# A Nanobody on the Ribosomal Protein uL23 of Leptonema

The surface covered here is a short hydrophobic run of β-strand, bordered by loops and by residues from helices, with lysines and an arginine around it. It belongs to uL23, a protein of the large ribosomal subunit; the chain shown may be one domain. The binder is a nanobody. Its structures and binding outcomes alike come from computational prediction, not from measurement.

Target, uL23: MDLNQVLIMPYVTEKTEALKAQSKAGQVIVFKIRKDANKELVKQAIHKIYNVSVLKVNIINTASKLRRFRNSHTRKSGFKKAIVTLEPGKTIDLTK
Starting nanobody: EVQLVESGGGLVQAGGSLRLSCVASGITVSNRWMAWYRQPPGNERDWVATINSYGTYYADSVKGRFTVSRDNAKNTLYLQMNSLEPEDTATYYCWDYKYDIWGQGTLVTVSS

Computed backbone of the complex, before any changes:
């Protein structure tokens, strides 16, 4: 798997920004990631792309869901998220 | 004054195709985290596709049918939608990560 393609997109949260501003621990960032990625691939991708060491990664899997809408069903796709905690004092610029 | 303006929505029969456009101003579309989302009637906004500096990514429900791309000369992001199904009926939104900014949306209705 190309490490450049592990991270699909970052999430925008006010909690993440507050933790970044206040924390003595490393920055916390949440990414949507490829379903076939794991913790090690996420760590390697962050290191390759941003040249920052990762303290830990927590993976969240959200299963596909069926939803009813009127007299038919729709399917909400499942996805995989990674909660990434960087080493103390490290940050990532997610702009440009 | 960053703005995103979607267009290209309309009524189409199942199996048909549409191409949506998202014209940006105040930013360039190149090398940015940008995405398409959709909001089916009475439902929450769902992720559809992402484009970044490294590639394109799709929700399972649209993979193989939809293609996201950009035209830097026209400063426009596109969503090509093929093999449309009634379940694709939604208002489609263009989104930019850096500014957390949405367009006004363009309505796509797919009839059976």
């Amino acid at each position: 798997m190309d490490l450049n393609q592990v991270l699909i997109m970052p999430y925008v949260t006010e909690k993440t920004e507050a933790l970044k501003a206040q924390s003595k621990a490393g920055q916390v960032i949440v990414f949507k990631i490829r379903k076939d990625a794991n913790k090690e691939l996420v760590k390697q991708a962050i290191h390759k792309i941003y040249n920052v060491s990762v303290l830990k990664v927590n993976i969240i899997n959200t299963a596909s869901k069926l939803r009813r809408f009127r007299n038919s069903h729709t399917r909400k796709s499942g996805f995989k998220k990674a909660i990434v905690t960087l080493e103390p004092g490290k940050t990532i610029d997610l702009t440009k | 004054e960053v703005q995103l303006v979607e267009s290209g929505g309309g009524l189409v029969q199942a199996g048909g195709s549409l191409r949506l456009s998202c014209v940006a101003s105040g930013i360039t579309v190149s090398n940015r985290w940008m995405a398409w989302y959709r909001q089916p009637p009475g439902n929450e906004r769902d992720w559809v596709a992402t484009i970044n500096s490294y590639g394109t990514y799709y929700a399972d429900s649209v993979k193989g049918r939809f293609t996201v791309s950009r035209d830097n000369a026209k400063n426009t992001l596109y969503l090509q939608m093929n093999s449309l199904e009634p379940e694709d009926t939604a208002t489609y939104y263009c989104w930019d990560y850096k500014y957390d900014i949405w367009g006004q949306g363009t309505l796509v209705t797919v009839s059976s």

Residues are numbered sequentially along each chain. On the target, I8, M9 and P10 form the hydrophobic strand, with L7, Y11, V12 and L94 in nearby loops. In the starting model, the binder's W33, W47 and T50 lie on the strand, Y97 covers its far end, and Y54 and Y57 reach toward N4, Q5 and I49. Around them, binder E44, D46 and D60 form salt bridges with target K76, R67 and K35.

Each mutant is compared with the reference, the best design so far. A mutant predicted to bind better becomes the new reference; otherwise its mutations are dropped.

1. For S30E, W33F and Y97F together, the model expects binding to fall sharply. In CDR1, W33 lies against target I8, M9 and P10, while S30 has no lasting target contact. In CDR3, Y97 covers P10, Y11, V12 and L94. The mutant cannot be placed reliably, so its new contacts cannot be read. Both aromatic positions keep a ring, and nothing here shows which mutation does the damage.

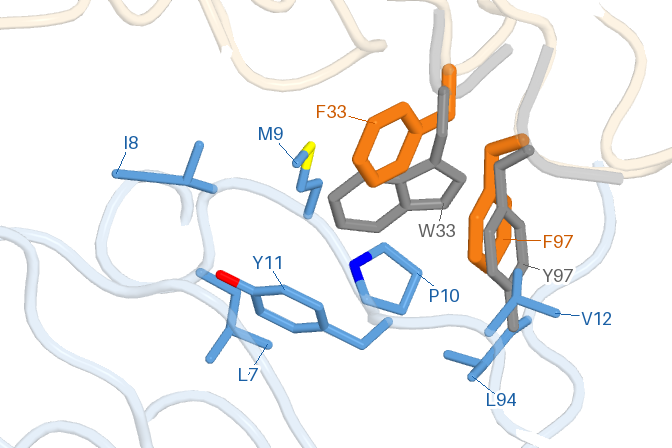
W33F and Y97F near target I8, M9, P10 and L94, with the old side chains gray, the new ones orange and the target's residues blue. Throughout, dashed lines are the polar contacts of just the one model drawn; the text goes by what most predictions agree on, which may be fewer bonds.

2. Honestly, the R32N, Y57W and Y97W mutant looks like an improvement in the prediction. In CDR2, Y57 touches target Q5 and I8; W57 keeps both, adds L7, and its side chain hydrogen-bonds to the backbone of Q5. In CDR3, W97 keeps P10 and L94 but gives up Y11 and V12. Neither R32 nor N32, in CDR1, holds the target steadily. A likely reason is the larger aromatic surface at 57, though the mutations are not separated. All three enter the new reference.

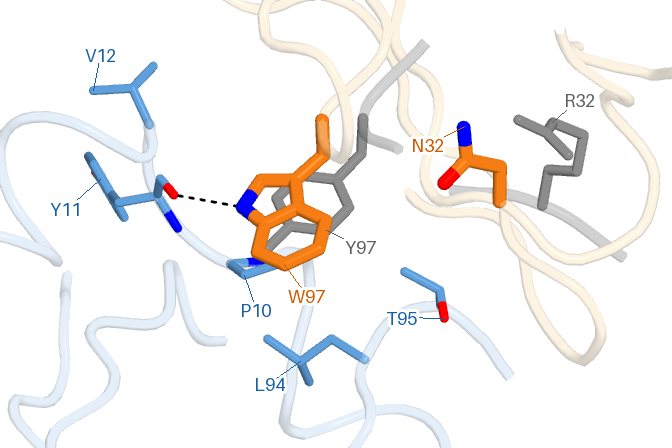
Y97W and R32N near target P10, V12, L94 and T95.

3. The thing to know about Y54D with D100H is that, in the prediction, the pair weakens the interaction with the target. In CDR2, Y54 rests on target N4 and I49; D54 loses both and has only a backbone hydrogen bond to Q5. In CDR3, H100 keeps D100's contact with V12. Elsewhere, W47 leaves M9, W57 leaves L7, and W95 exchanges V12 for M9. Presumably a small, charged aspartate is a poor substitute for a tyrosine ring beside I49.

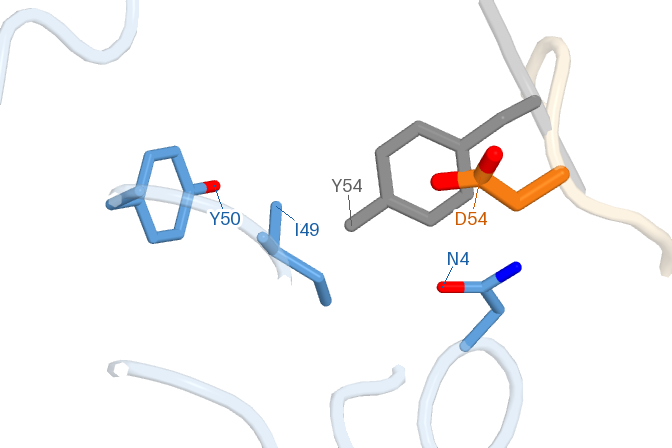
Y54D near target N4, I49 and Y50.

4. For W97F and D100N, the model expects binding to rise. Both sit in CDR3. F97 keeps W97's contacts with target P10 and L94 and adds V12. N100 stays against V12, as D100 did, but without the negative charge. Nearby, Y37 gains M9 while T50 loses I8. The smaller ring may suit this hydrophobic patch better, but the credit cannot be divided between the two. Both mutations are carried into the new reference.

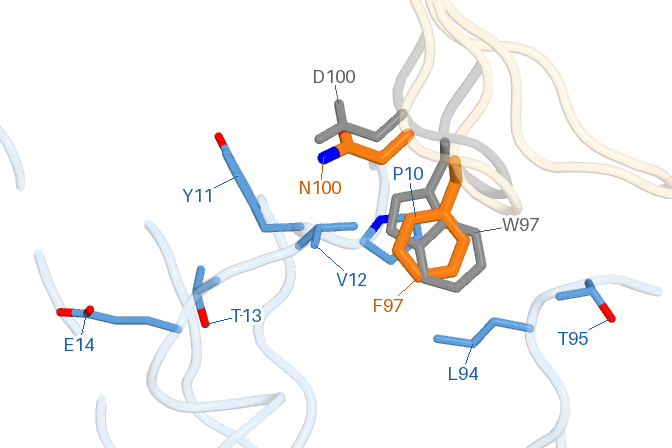
W97F and D100N near target P10, V12, L94 and T95.

5. Honestly, the N31H, T50V and Y54L mutant looks like a large step backward in the prediction. In CDR1, N31 lies against target K96, which H31 only grazes. In CDR2, V50 keeps M9 and adds I8, while L54 keeps N4 and I49 and gains a backbone hydrogen bond to Q5. Elsewhere, D46 loses its salt bridge with R67, Y37 leaves M9, and W33 trades its packing against I8 for a side-chain hydrogen bond to that residue's backbone. The lost charge pairing is a plausible part of the cost.

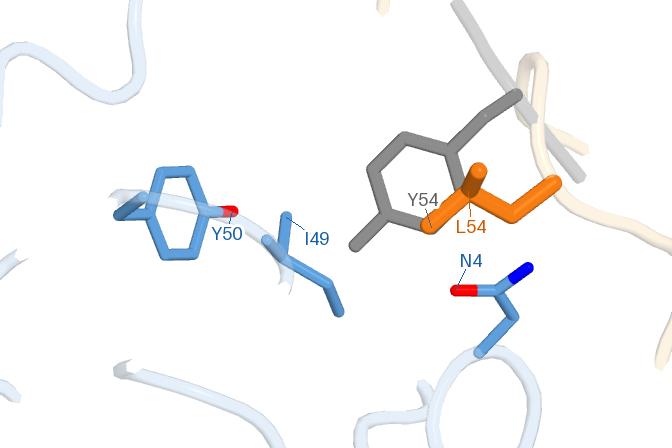
Y54L near target N4, I49 and Y50.

6. The thing to know about F97I with K98R is that the pair is predicted to weaken the interaction with the target severely. Both are in CDR3. I97 keeps F97's contacts with target P10 and L94 but loses V12; R98 keeps K98's positive charge and its contact with T95. An aliphatic side chain probably covers this patch less well than an aromatic ring, although K98R may contribute.

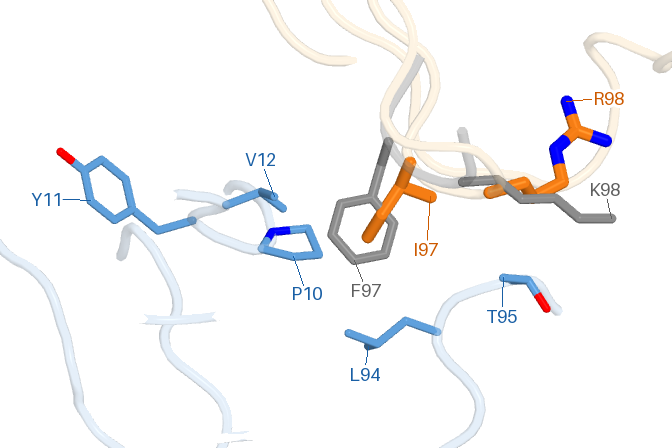
F97I and K98R near target P10, V12, L94 and T95.

7. For S53T, Y54F and F97M, the model expects binding to fall. In CDR2, T53 is as free of target contact as S53, and F54 keeps Y54's hold on target N4 and I49 while gaining a backbone hydrogen bond to Q5. In CDR3, M97 keeps P10, V12 and L94 and adds T95. W33 also gains L7. On paper nothing is lost, so the contacts do not explain this result.

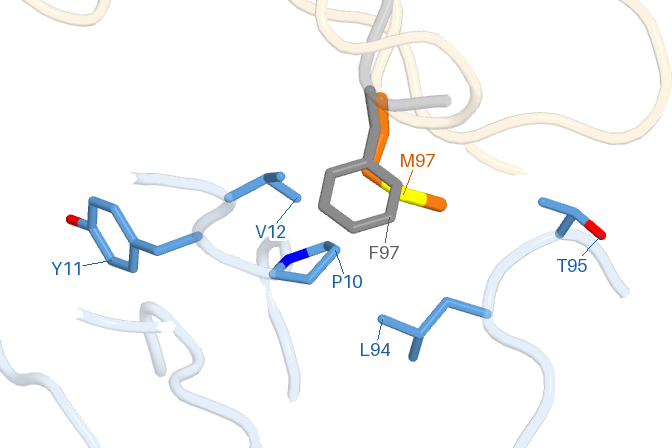
F97M near target P10, V12, L94 and T95.

8. Honestly, the N32R and W57Y mutant looks like a large step backward in the prediction. Both mutations restore the starting residues. In CDR1, N32 grazes target L94 and T95, while R32 has no lasting contact. In CDR2, Y57 keeps I8 but loses Q5, L7 and the side-chain hydrogen bond. T50 gains I8 and N52 gains a side-chain hydrogen bond to its backbone, while Y37 leaves M9. The smaller aromatic surface at 57 probably contributes to the fall.

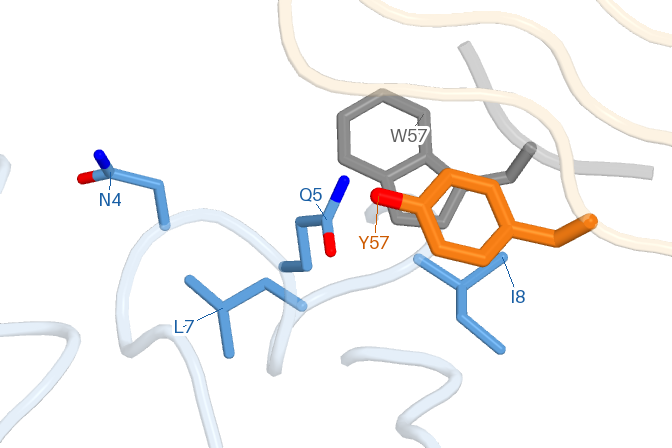
W57Y near target N4, Q5, L7 and I8.

9. The thing to know about N31D, W57Y and N100Q is that, together, they are predicted to weaken the interaction with the target severely. D31, in CDR1, loses target K96 despite its opposite charge. Y57, in CDR2, again keeps only I8, and Q100, in CDR3, loses V12. W47 leaves M9 as A35 gains it. The fall fits contact given up at all three positions, but their shares are unknown.

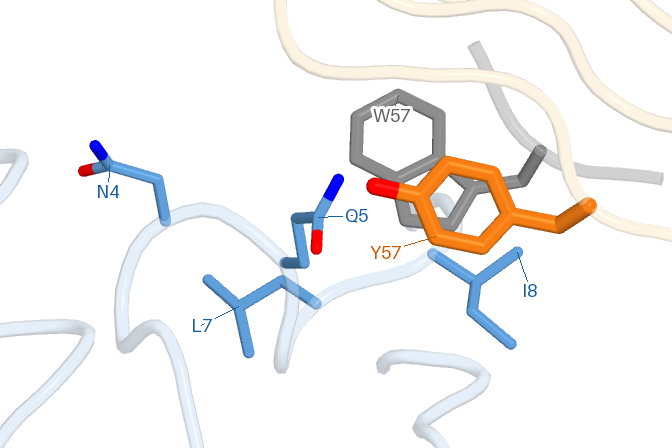
W57Y near target N4, Q5, L7 and I8, here in the mutant that also carries N31D and N100Q.

10. For T50F and W95L, the model expects binding to fall sharply. In CDR2, T50 lies against target M9; in CDR3, W95 brushes M9 and P10. The mutant has no dependable placement, so its contacts cannot be compared. Phenylalanine may simply be too bulky where threonine sits, but W95L could be equally responsible.

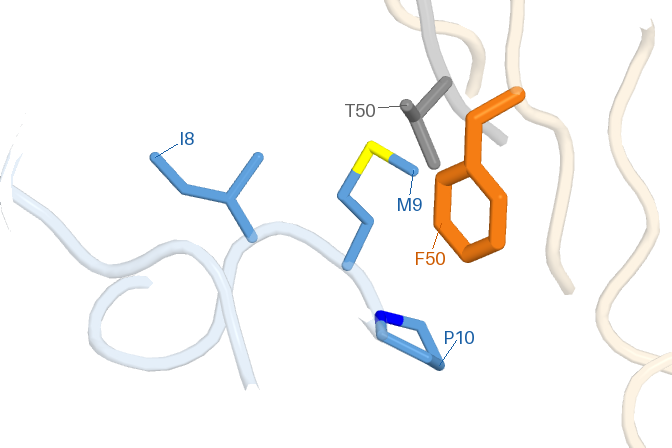
T50F near target I8, M9 and P10.

11. Honestly, the N32Y, T50R and N100Y mutant looks like a large step backward in the prediction. N32, in CDR1, grazes target L94 and T95; T50, in CDR2, lies on M9; N100, in CDR3, touches V12. All three become larger, and the model cannot settle where the mutant sits. One possible factor is R50, which would bring a positive charge to a hydrophobic spot on a lysine-rich surface.

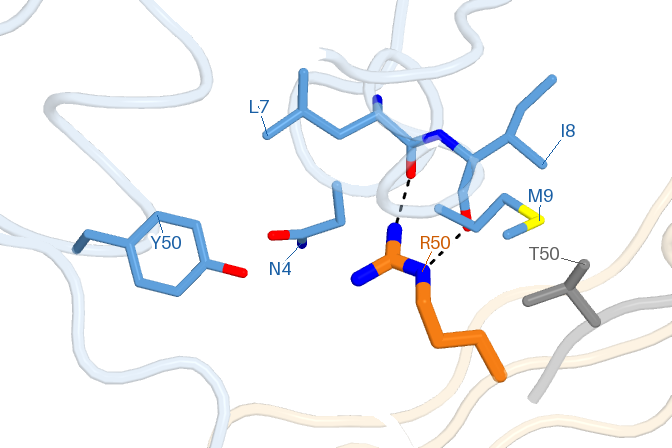
T50R near target L7, I8, M9 and Y50.

12. The thing to know about N31D, S53H and F97V is that, together, they are predicted to weaken the interaction with the target severely. In CDR1, D31 loses target K96. In CDR3, V97 keeps only P10, giving up V12 and L94. H53, in CDR2, has no lasting contact, like S53. Y54 gains a backbone hydrogen bond to Q5 and W95 gains M9, while W57 leaves L7. Valine is probably too small to cover F97's patch.

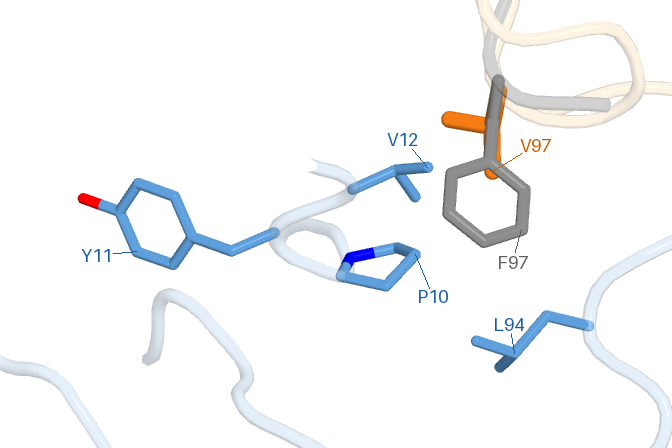
F97V near target P10, Y11, V12 and L94.

13. For W33L, T50Y and N100A, the model expects binding to fall sharply. W33, in CDR1, spans target I8, M9, P10 and L94; T50, in CDR2, lies on M9; N100, in CDR3, touches V12. The mutant's position is too uncertain to give new contacts. Leucine offers less surface than tryptophan, a likely handicap, but the other two changes may matter as much.

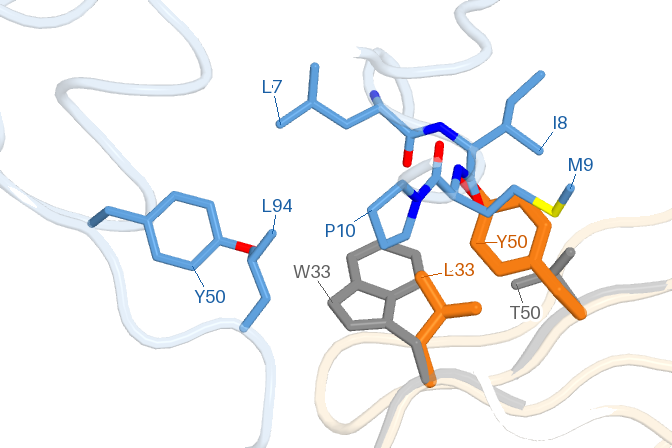
W33L and T50Y near target I8, M9, P10 and L94.

14. Honestly, the N32L, T50V and S53T mutant looks like a large step backward in the prediction. In CDR1, N32 grazes target L94 and T95. In CDR2, T50 lies on M9 and S53 has no lasting contact. These are modest changes in size, and T50V mainly replaces a hydroxyl with a methyl. Yet the mutant is not placed reliably, and the contacts offer no explanation.

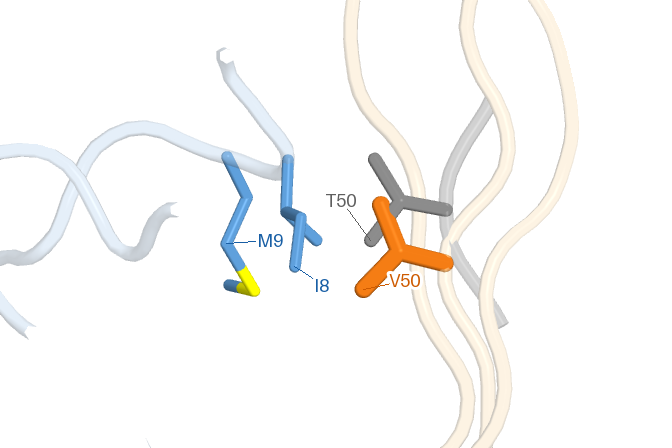
T50V near target I8 and M9.

15. The thing to know about W33F with S53E is that the pair is predicted to weaken the interaction with the target. In CDR1, F33 keeps target M9 and P10 but loses I8 and L94; in CDR2, E53 is as contactless as S53. T50 gains I8, N52 a side-chain hydrogen bond to I8's backbone, and Y54 a backbone hydrogen bond to Q5. Against that, Y37 leaves M9, W47 leaves I8 and W57 leaves L7. The smaller ring at 33 probably leaves hydrophobic surface less well covered.

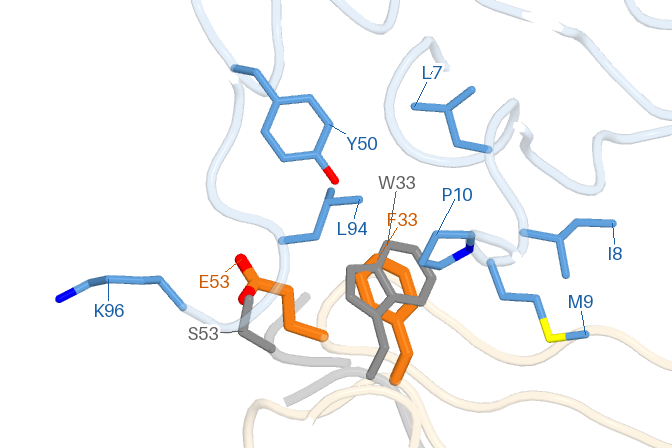
W33F and S53E near target I8, M9, P10 and L94.

16. For N31Y and A35F, the model expects binding to fall sharply. Both are in CDR1, where N31 lies against target K96 and A35 just reaches M9. The mutant cannot be positioned dependably. A ring in place of alanine's single methyl may be too large at 35, though N31Y is not ruled out as the cause.

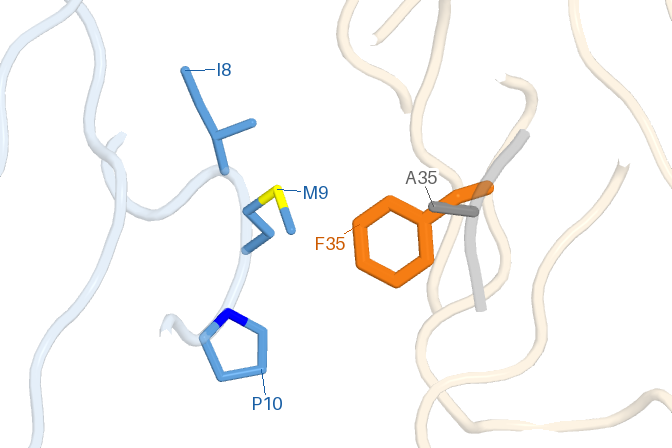
A35F near target I8, M9 and P10.

17. Honestly, the A35W, F97L and N100L mutant looks like a large step backward in the prediction. A35, in CDR1, grazes target M9; in CDR3, F97 covers P10, V12 and L94 while N100 touches V12. Again no trustworthy placement emerges. The added bulk at 35 is one plausible problem, but the loss of F97's ring is another, and they cannot be separated.

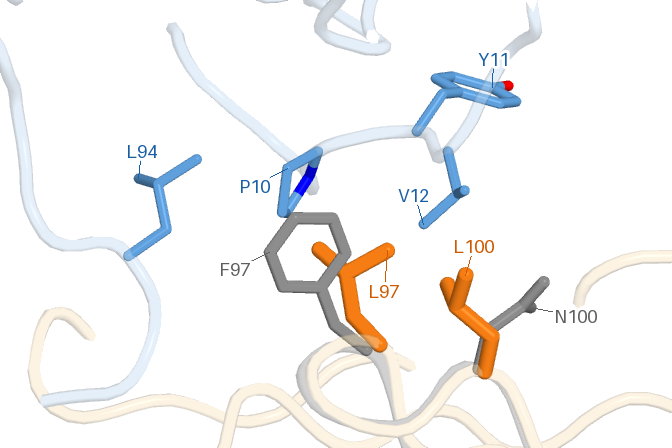
F97L and N100L near target P10, Y11, V12 and L94.

18. The thing to know about N32Y, T50S and S53P is that, together, they are predicted to weaken the interaction with the target severely. In CDR1, Y32 makes firmer contact with target T95 but leaves L94. In CDR2, S50 only skims I8 and M9, and P53 touches nothing steadily. Y54 gains a backbone hydrogen bond to Q5, W95 gains M9 and D60 reaches S77, while Y37 leaves M9. Losing threonine's methyl may weaken the hold on M9.

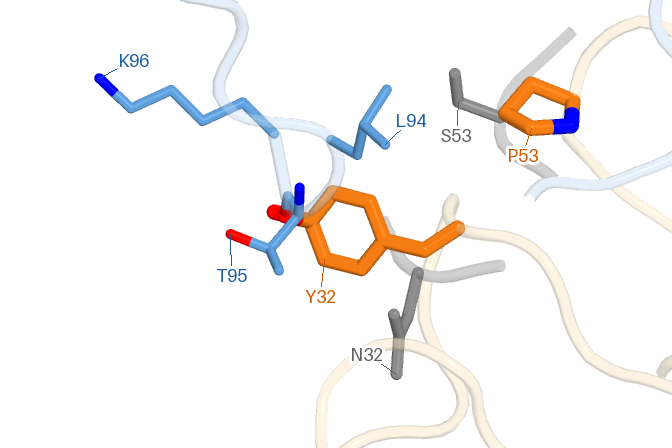
N32Y and S53P near target L94, T95 and K96.

19. For T56S, W57T and F97V, the model expects binding to fall sharply. In CDR2, S56 grazes target N4 and Q5 where T56 grazes Q5 alone; T57 keeps the side-chain hydrogen bond and contact with Q5 but loses L7 and I8. In CDR3, V97 keeps only P10. T50 trades M9 for a side-chain hydrogen bond to I8's backbone, W95 gains M9, and D60 gains a salt bridge with R34, while W47 leaves K32 and Y54 leaves N4. Polar gains probably do not repay the lost hydrophobic cover.

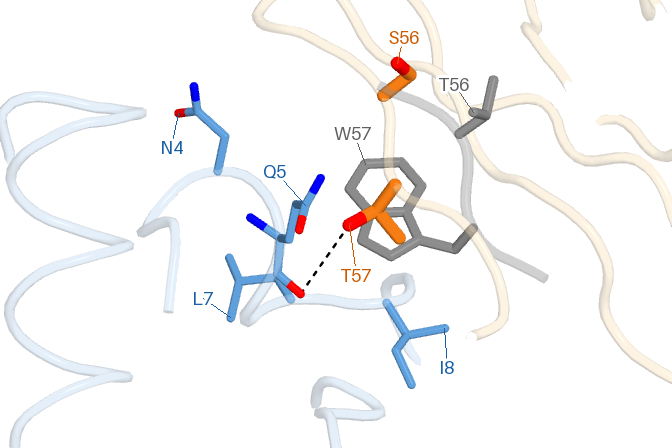
W57T and T56S near target N4, Q5, L7 and I8.

The best design overall is the reference set by W97F and D100N. It differs from the start by R32N, Y57W, Y97F and D100N, and its predicted binding is far better, with moderate confidence in the modelled interface.

Final nanobody: EVQLVESGGGLVQAGGSLRLSCVASGITVSNNWMAWYRQPPGNERDWVATINSYGTWYADSVKGRFTVSRDNAKNTLYLQMNSLEPEDTATYYCWDFKYNIWGQGTLVTVSS

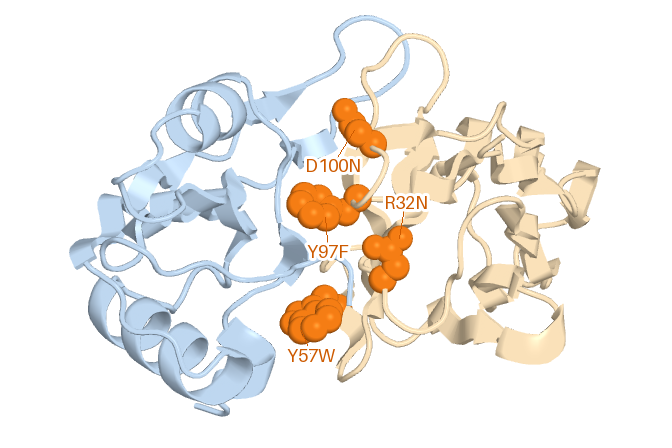
The whole final complex, with the target pale blue, the binder pale orange, and the side chains that differ from the start as orange spheres.

## What this target wants from a binder

The predictions favor broad aromatic cover over the hydrophobic strand and its loops. Binder W33 spans target I8, M9, P10 and L94, and neither phenylalanine nor leucine replaces it successfully. W57 serves Q5, L7 and I8; tyrosine and threonine both accompany losses. At 97, phenylalanine is favored beside P10, V12 and L94, while isoleucine, methionine, valine and leucine all appear in weaker mutants. Y54 is best kept against N4 and I49.

Smaller positions seem to need restraint. Threonine at 50, beside M9, outlasts smaller, larger and charged substitutes, and alanine at 35 outlasts two bulky rings. Asparagine is favored at 31, near K96, and at 100, against V12. It is also favored at 32, where contact is slight. Position 53 makes no steady contact, and no change there accompanies a gain.

The target's basic rim calls for acidic partners: E44 pairs with K76 and D46 with R67. Neither was mutated, so their value is inferred from the model alone.

What to avoid, then, is trimming the aromatic residues, crowding positions 35 and 50, or trusting a new hydrogen bond to offset lost hydrophobic cover. These lessons carry a caveat: every mutant combines mutations, so no single change is proved responsible, and some losses have no explanation in the contacts.